The binder covered a surface of mixed character: an N-terminal loop, strands bearing histidine and arginine, and helices with nonpolar side chains among acidic ones. This surface belonged to the pyridinium-3,5-bisthiocarboxylic acid mononucleotide nickel insertion protein of Paenibacillaceae.

Target sequence: MTFDHRVEHVDDDMLLLQANIDDMNPEFCSYVSDLLFAEGANDVYWIPIIMKKGRPGVMLNVLVHESAVQRMEDVIFRETTTLGLRYLHASVHRLGREFHAVDTPWGTIQVKAGFHQGKLVQFAPEFKECEAAAKMHGIALKQVYDEVRRAFLDSRERRN

Starting minibinder, 86 residues in three helices: GFRAFFSIAFDFLLYAEGYFEENDVDPELRRYQRRFNRYYNRASETLVAYRDGRASDDELADAVDDLRDAYDDFRRLLAERIRARR

Folding the sequences together gives this model.
């Protein structure tokens, strides 16, 4: 049995680390997030919460593979005010993912495509490439999007 | 296993691209990103070849080890630069 991370799969050895924090300077949130991502977090997000005695705070959430947990702990205890973490086991279902170059009158644009059970279920043009094409050629961004979507779908029909 | 590592490396590749869009980065950090991207692409190609019976266990293991080294080097430098920003 061979593994290909771009094919639809479930990652089972994931943890969600959580910390409740009511005394951190909110200017630090993006700095802490950047460090956690750099150290191997798969996802980082902050949920506003109300803590005991009615104190407003935030709950830090870090999704990470178990092999990188210690690096997350080191960042969290160094860079936040929390005195502890809790851990939840997580399974992460990832769609199959493909990237396709699509030619338009305004240039080649990448399309991200997502597959569930072998079927295309989502696709989206790369935003920055569409934005650059729109600016360079003086056309509406949505016109670029419409053309990329049309060209991508047409290319799939020809491969039938 | 290497299975989870490919997912970690891919998520990190995407994070780093977004970080470089939003922040000024020095040439050394860009060189580390380019090296990491090269080893990621080579390891991904080797994985496909391995699945198809065109690459050996040793070839895949070597490609994954090289990717791990490039990942660790880039990750450490990026974290250092993020800390220095403060």
């Amino acid at each position: 049995m061979t593994f290909d991370h771009r094919v639809e799969h479930v990652d089972d050895d994931m943890l969600l680390l959580q910390a409740n924090i009511d005394d951190m300077n909110p200017e630090f949130c993006s700095y802490v997030s950047d460090l956690l991502f750099a150290e191997g977090a798969n996802d980082v997000y902050w949920i506003p919460i109300i803590m005991k005695k009615g104190r407003p705070g935030v709950m830090l959430n870090v999704l990470v593979h178990e092999s990188a947990v210690q690096r997350m702990e080191d960042v969290i205890f160094r860079e936040t005010t929390t005195l502890g973490l809790r851990y939840l086991h997580a399974s992460v279902h990832r769609l199959g993912r493909e990237f396709h170059a699509v030619d338009t009158p305004w240039g080649t644009i990448q399309v991200k495509a997502g597959f569930h059970q072998g079927k295309l279920v989502q696709f989206a043009p790369e935003f920055k490439e569409c934005e650059a094409a729109a600016k360079m050629h003086g056309i509406a961004l949505k016109q670029v999007y419409d053309e990329v979507r049309r060209a991508f779908l047409d290319s799939r029909e020809r491969r039938n | 296993g290497f299975r989870a590592f490919f997912s970690i490396a891919f998520d990190f590749l995407l994070y780093a691209e977004g970080y470089f869009e939003e922040n000024d980065v020095d040439p050394e950090l860009r060189r580390y990103q380019r090296r990491f991207n090269r080893y990621y692409n080579r390891a991904s190609e080797t994985l496909v070849a391995y699945r198809d019976g065109r690459a050996s266990d040793d070839e895949l293991a070597d490609a994954v080890d090289d990717l791990r080294d490039a990942y660790d080097d880039f990750r450490r430098l990026l974290a250092e630069r993020i800390r220095a920003r403060r």

The structures and binding effects described here, however plausible, were computed and never measured. Each candidate was made from and compared with the parent, the best design up to that point.

## Candidate 1: Y15K, R86F

Binder Tyr15, in helix 1, hydrogen-bonded to target Asp34 and lay against Phe37; the binder's terminal Arg86 rested on target Tyr31. With both mutations introduced, predicted affinity held steady, and the parent stayed. Lys15 kept only target Phe37, and binder Tyr19 left target Asp34, while Phe86 covered target Phe28 and Tyr31. Gains and losses may have cancelled.

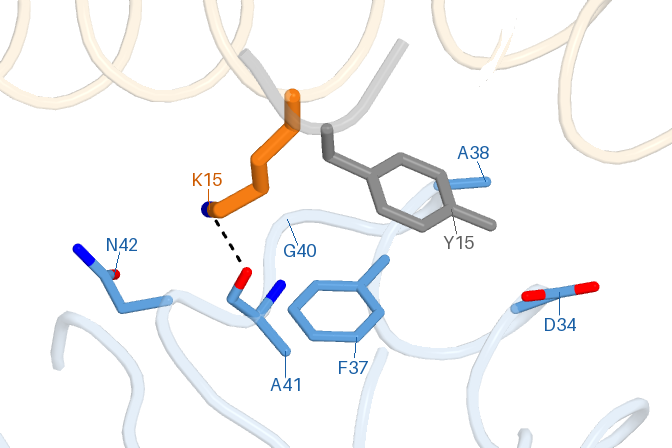
Y15K near target Asp34 and Phe37, with the old side chain gray, the new one orange and target residues blue. Dashes in these pictures mark polar contacts in a single prediction; the discussion ignores those that don't recur across predictions.

## Candidate 2: S7L, F12L

In helix 1, Ser7 hydrogen-bonded to target His9 and Asp11, and Phe12 touched target Ala38. According to the prediction, the variant bound no differently, and it was set aside. Leu12 still reached target Ala38. Leu7 found target Phe3, perhaps offsetting the lost hydrogen bonds and the binder's lost contacts with target Arg94 and Arg97.

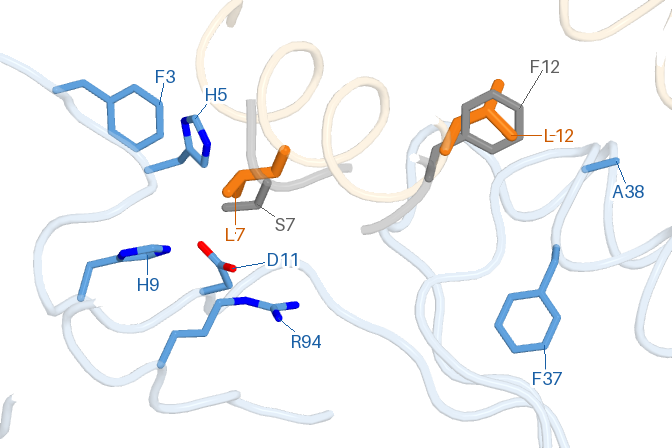
S7L and F12L with target Phe3, His9, Asp11 and Ala38.

## Candidate 3: Y15F, Y19W

Both helix 1 tyrosines met target Asp34, Tyr15 through a hydrogen bond. Upon mutation, the modelled complex formed about as readily, so the parent remained. Phe15 spread across target Asp34, Phe37 and Ala38, and Trp19 hydrogen-bonded to that aspartate, possibly an even exchange.

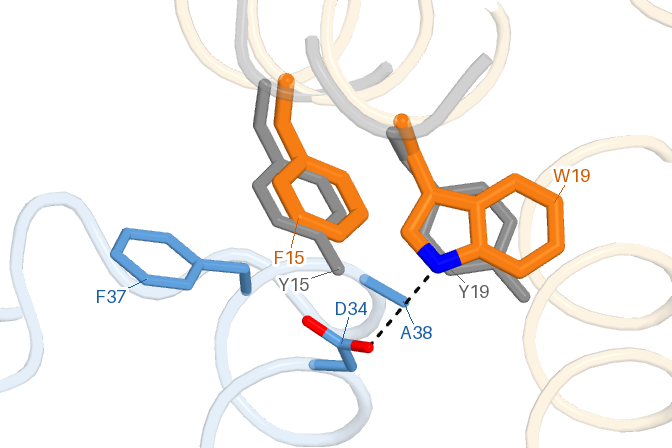
Y15F and Y19W beside target Asp34, Phe37 and Ala38.

## Candidate 4: S44T, L47Y

In helix 2, Ser44 had no lasting target contact, and Leu47 leaned on target Phe3. The changes left computed affinity essentially unaltered and were dropped. Thr44 stayed unengaged and Tyr47 only grazed target Asp4, suggesting that the leucine contact was dispensable.

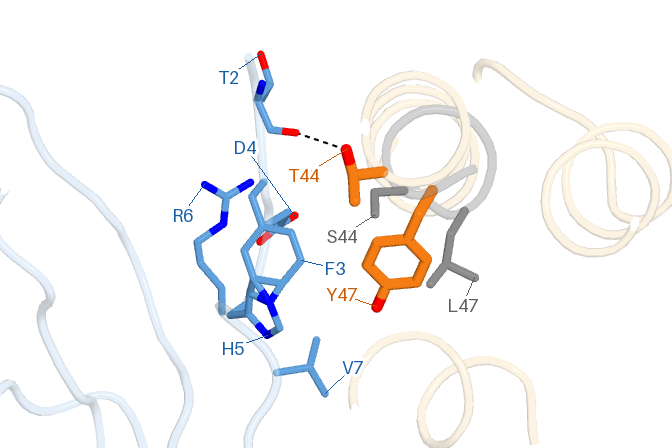
L47Y and S44T near target Phe3, Asp4 and His5.

## Candidate 5: F6A, I8M

In helix 1, Phe6 brushed target Phe3, and Ile8 sat against target His65. With these mutations, the binder was predicted to outbind the parent, and it became the new parent. Ala6 settled against target Phe3 and Met8 against target Gly40. A smaller side chain may have made room for the ring, or flexible methionine may have fitted better than branched isoleucine.

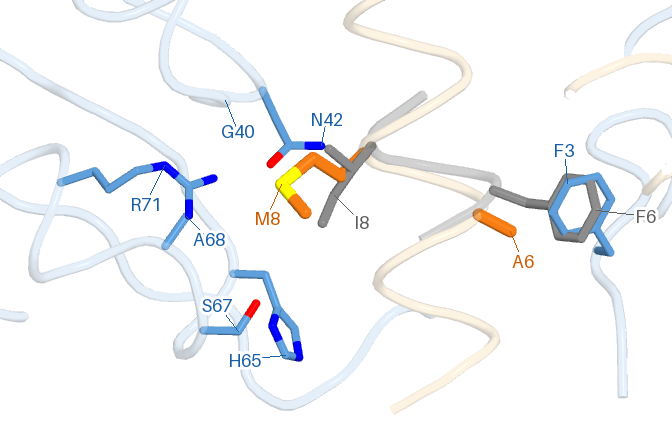
I8M and F6A with target Phe3, Gly40 and His65.

## Candidate 6: S7D, Y15F

Ser7 hydrogen-bonded to target His9 and Asp11; Tyr15 bonded to the side chain and backbone of target Asp34 and touched Phe37. With the mutations in place, predicted binding rose sharply, and both were carried forward.

Asp7 kept the bond to target His9 and formed a salt bridge with target Arg94, despite the like charge of target Asp11 nearby. Phe15 lay over target Asp34, Phe37 and Ala38. Elsewhere, binder Arg3, Met8 and Ser44 picked up target Asp4, Ala68 and the Phe3 backbone, respectively. Charge pairing plausibly helped, since Y15F had brought no gain alongside Y19W, but neither mutation was tested alone.

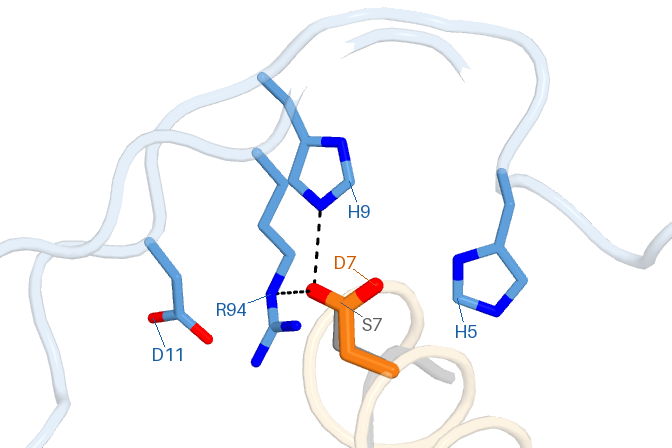
S7D among target His5, His9, Asp11 and Arg94.

## Candidate 7: F15Y, I82E

Phe15 covered target Asp34, Phe37 and Ala38, while Ile82, in helix 3, covered target Tyr31, Asp34 and Leu35. With both replaced, predicted affinity fell steeply, and the parent stayed. The binder shifted pose. Tyr15 regained its hydrogen bond, but Glu82 lost the isoleucine's packing and approached target Asp34. Since earlier designs had accommodated tyrosine, repulsion and lost packing at position 82 seemed the likelier cause.

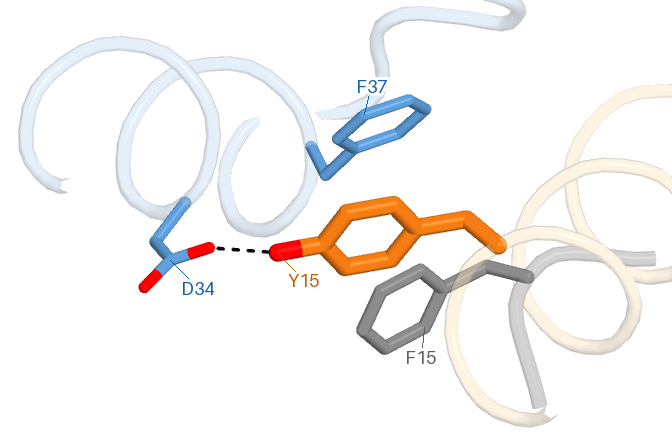
F15Y by target Asp34 and Phe37, with the old binder laid onto the new pose.

## Candidate 8: V48A, L78I

Val48, in helix 2, had no steady partner on the target; Leu78, in helix 3, touched target Ala38. The variant was predicted to bind worse and was discarded. Ala48 remained unengaged, and Ile78 scarcely reached the alanine. Altered branching may have spoiled the fit, although V48A could have affected the binder's own packing.

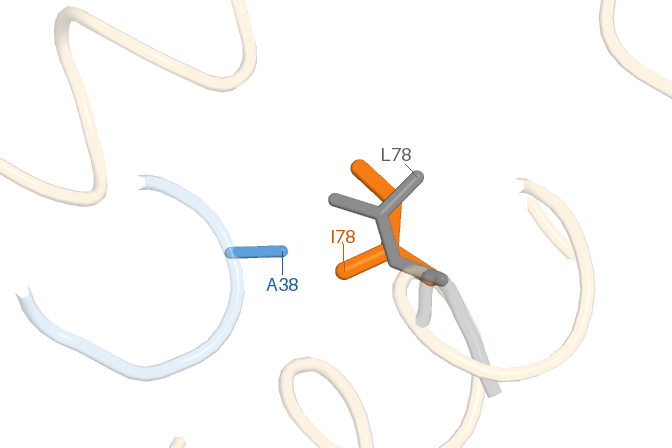
L78I opposite target Ala38.

## Candidate 9: F12M, L78Y

Phe12 and Leu78 converged on target Ala38. Upon their mutation, the modelled complex formed far less readily, and the parent was retained. No reliable pose emerged, so new contacts could not be read. Crowding by the larger tyrosine was one possibility.

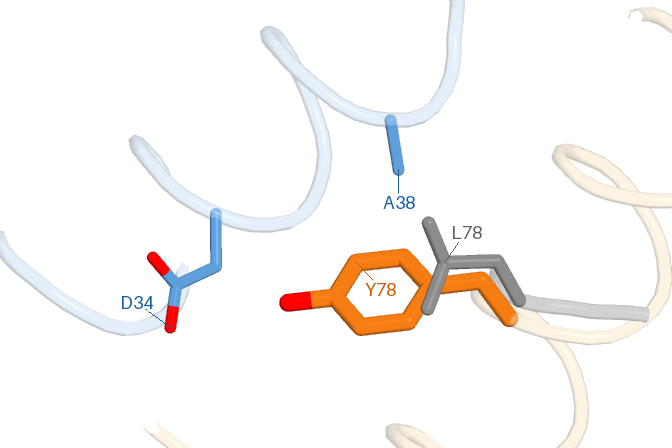
L78Y near target Asp34 and Ala38, with the variant laid onto the parent's pose.

## Candidate 10: A4V, Y40I

Ala4, in helix 1, touched target His65. Tyr40, in helix 2, lay against target Phe3 and hydrogen-bonded to His5. The changes greatly decreased computed affinity and were rejected. Val4 kept target His65, but Ile40 held no contact, and binder Arg3 and Met8 lost partners. Isoleucine lacks tyrosine's reach and hydroxyl, which may have loosened the hold on the target's loop.

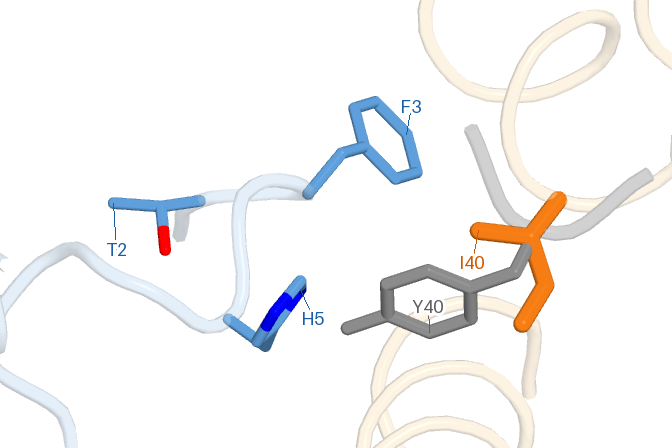
Y40I beside target Thr2, Phe3 and His5.

## Candidate 11: F2M, Y71W

Phe2, in helix 1, met target Phe3, and Tyr71, in helix 3, hydrogen-bonded to target Arg71. So mutated, the binder was predicted to underperform the parent, which stayed. Met2 disengaged, and Trp71 only skimmed target Glu39, Gly40 and Arg71. Losing either the aromatic pairing or the hydrogen bond could have been responsible.

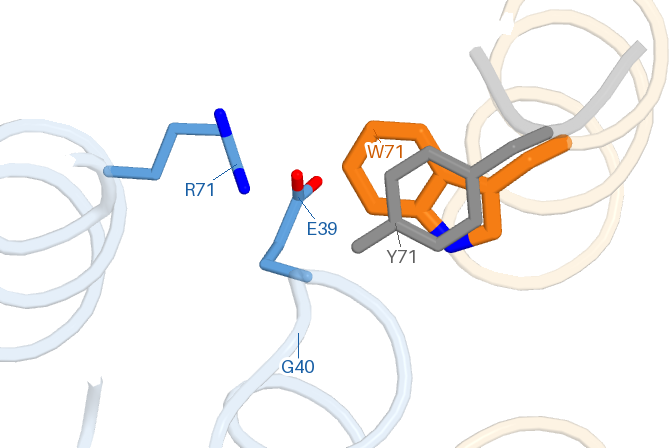
Y71W near target Glu39, Gly40 and Arg71.

## Candidate 12: Y40E, L78T

Tyr40 engaged target Phe3 and His5, and Leu78 target Ala38. With these mutations, predicted binding fell markedly, and neither was kept. Glu40 bonded instead to the backbone of target Met1 and Thr2, while binder Ala6 and Ser44 lost contacts with target Phe3. Thr78 hardly met the alanine. The new polar bonds apparently could not replace the lost packing.

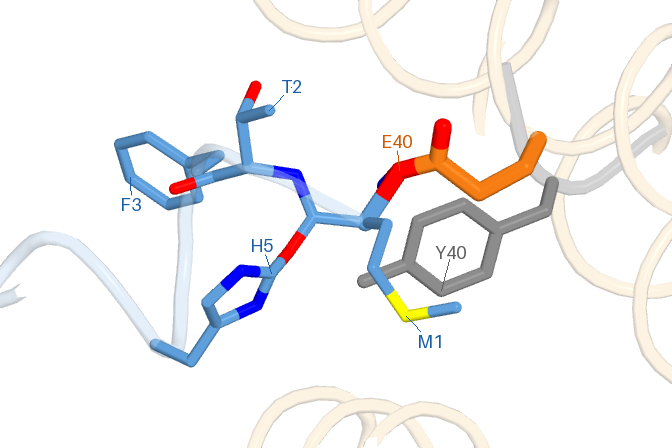
Y40E with target Met1, Thr2, Phe3 and His5.

## Candidate 13: F2L, Y71H

Phe2 rested on target Phe3, and Tyr71 bonded to target Arg71. With leucine and histidine introduced, expected affinity fell, leaving the parent in place. Neither new residue held a contact, and binder Tyr40 lost its bond to target His5. As in candidate 11, the replacements seemed unable to reproduce the original rings' fit.

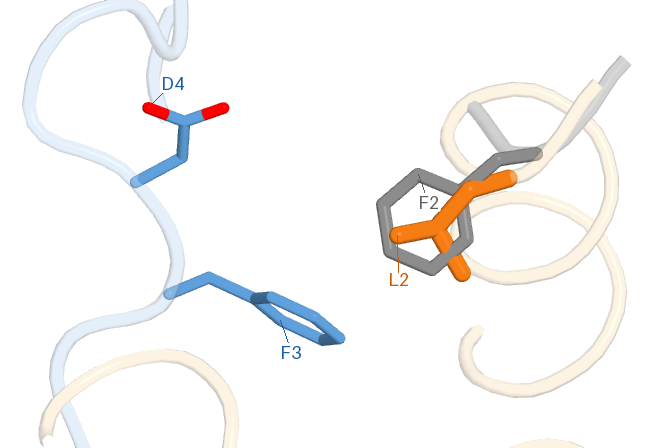
F2L next to target Phe3 and Asp4.

## Candidate 14: I82V, R83W

In helix 3, Ile82 covered target Tyr31, Asp34 and Leu35. Binder Arg83 touched target Leu35 and paired with Glu39, though close to target Arg78. The prediction had the variant binding far worse, and it was dropped. Its pose was too uncertain to interpret; reduced packing or the removed charge might have contributed.

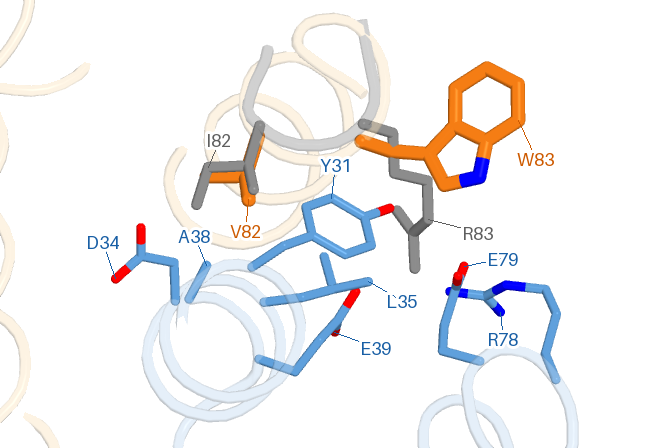
R83W and I82V with target Tyr31, Leu35, Glu39 and Arg78.

## Candidate 15: G1V, L78F

The binder's N-terminal Gly1 grazed target His65, and Leu78 sat on target Ala38. Upon mutation, the modelled complex formed less readily, so the parent remained. Val1 made no lasting contact, Phe78 only brushed the alanine, and binder Met8 left target Gly40 and Ala68. Leucine's shape may have mattered more than hydrophobicity alone.

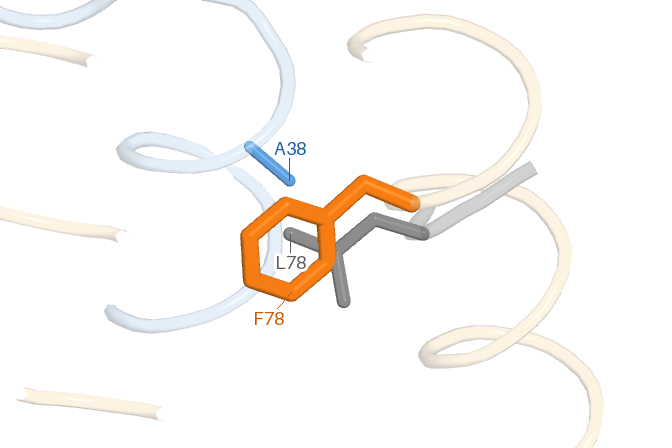
L78F facing target Ala38.

## Candidate 16: D11N, S44L

Binder Asp11, in helix 1, hydrogen-bonded to target Asn42 and paired with target Arg94. Ser44 lay against target Phe3 and bonded to its backbone. The changes increased predicted affinity and were kept.

Asn11 bonded to the backbone of target Ala41 and rested on Asn42. Leu44 only skirted target His5 and Arg6, while binder Arg3 traded its salt bridge for packing along target Phe3, Asp4 and His5. An amide can donate hydrogen bonds that a carboxylate cannot, and binder Asp7 still paired with target Arg94, which may have made the lost charge affordable. Rearranged contacts along the loop could also have contributed.

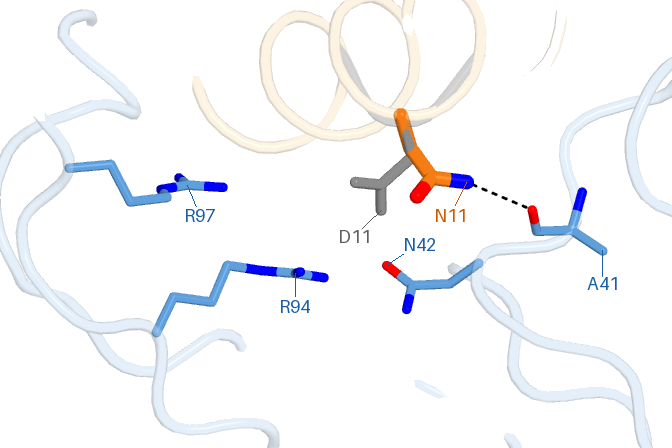
D11N among target Ala41, Asn42, Arg94 and Arg97.

## The final design and what the target favored

Candidate 16 was the best overall, carrying F6A, S7D, I8M, D11N, Y15F and S44L, and was predicted to bind far better than the start.

Final sequence: GFRAFADMAFNFLLFAEGYFEENDVDPELRRYQRRFNRYYNRALETLVAYRDGRASDDELADAVDDLRDAYDDFRRLLAERIRARR

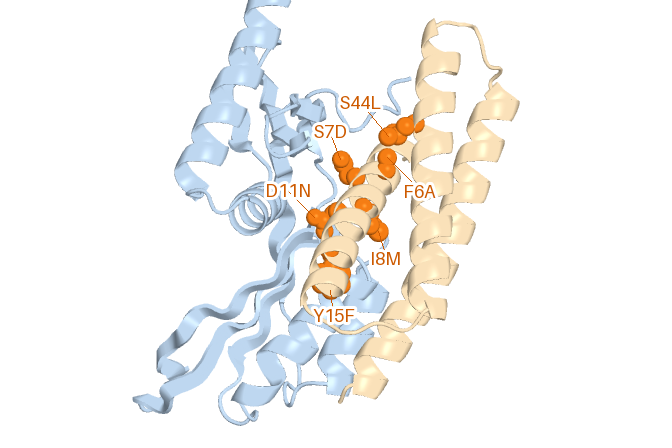
The final complex, with the target pale blue, the binder pale orange and side chains that differ from the start as orange spheres.

Because mutations came in pairs, preferences at single positions remained inferences. On helix 1, the predictions favored an acid at 7 facing target His9, Arg94 and Arg97, and a neutral amide at 11 for the target's Ala41 backbone. Nonpolar residues surrounded these: phenylalanine at 2 against target Phe3, a small side chain at 6, methionine at 8 over target Gly40 and Ala68, and phenylalanine at 15 over target Phe37 and Ala38.

On the other helices, they favored hydrogen-bonding tyrosines at 40 and 71 for target His5 and Arg71, leucine at 78 for target Ala38, isoleucine at 82 for target Tyr31 and Leu35, and arginine at 83 for target Glu39. Every candidate that altered one of these lost predicted affinity. The main things to avoid were removing the tyrosine at 40, reshaping the leucine at 78, and placing an acid at 82 beside target Asp34.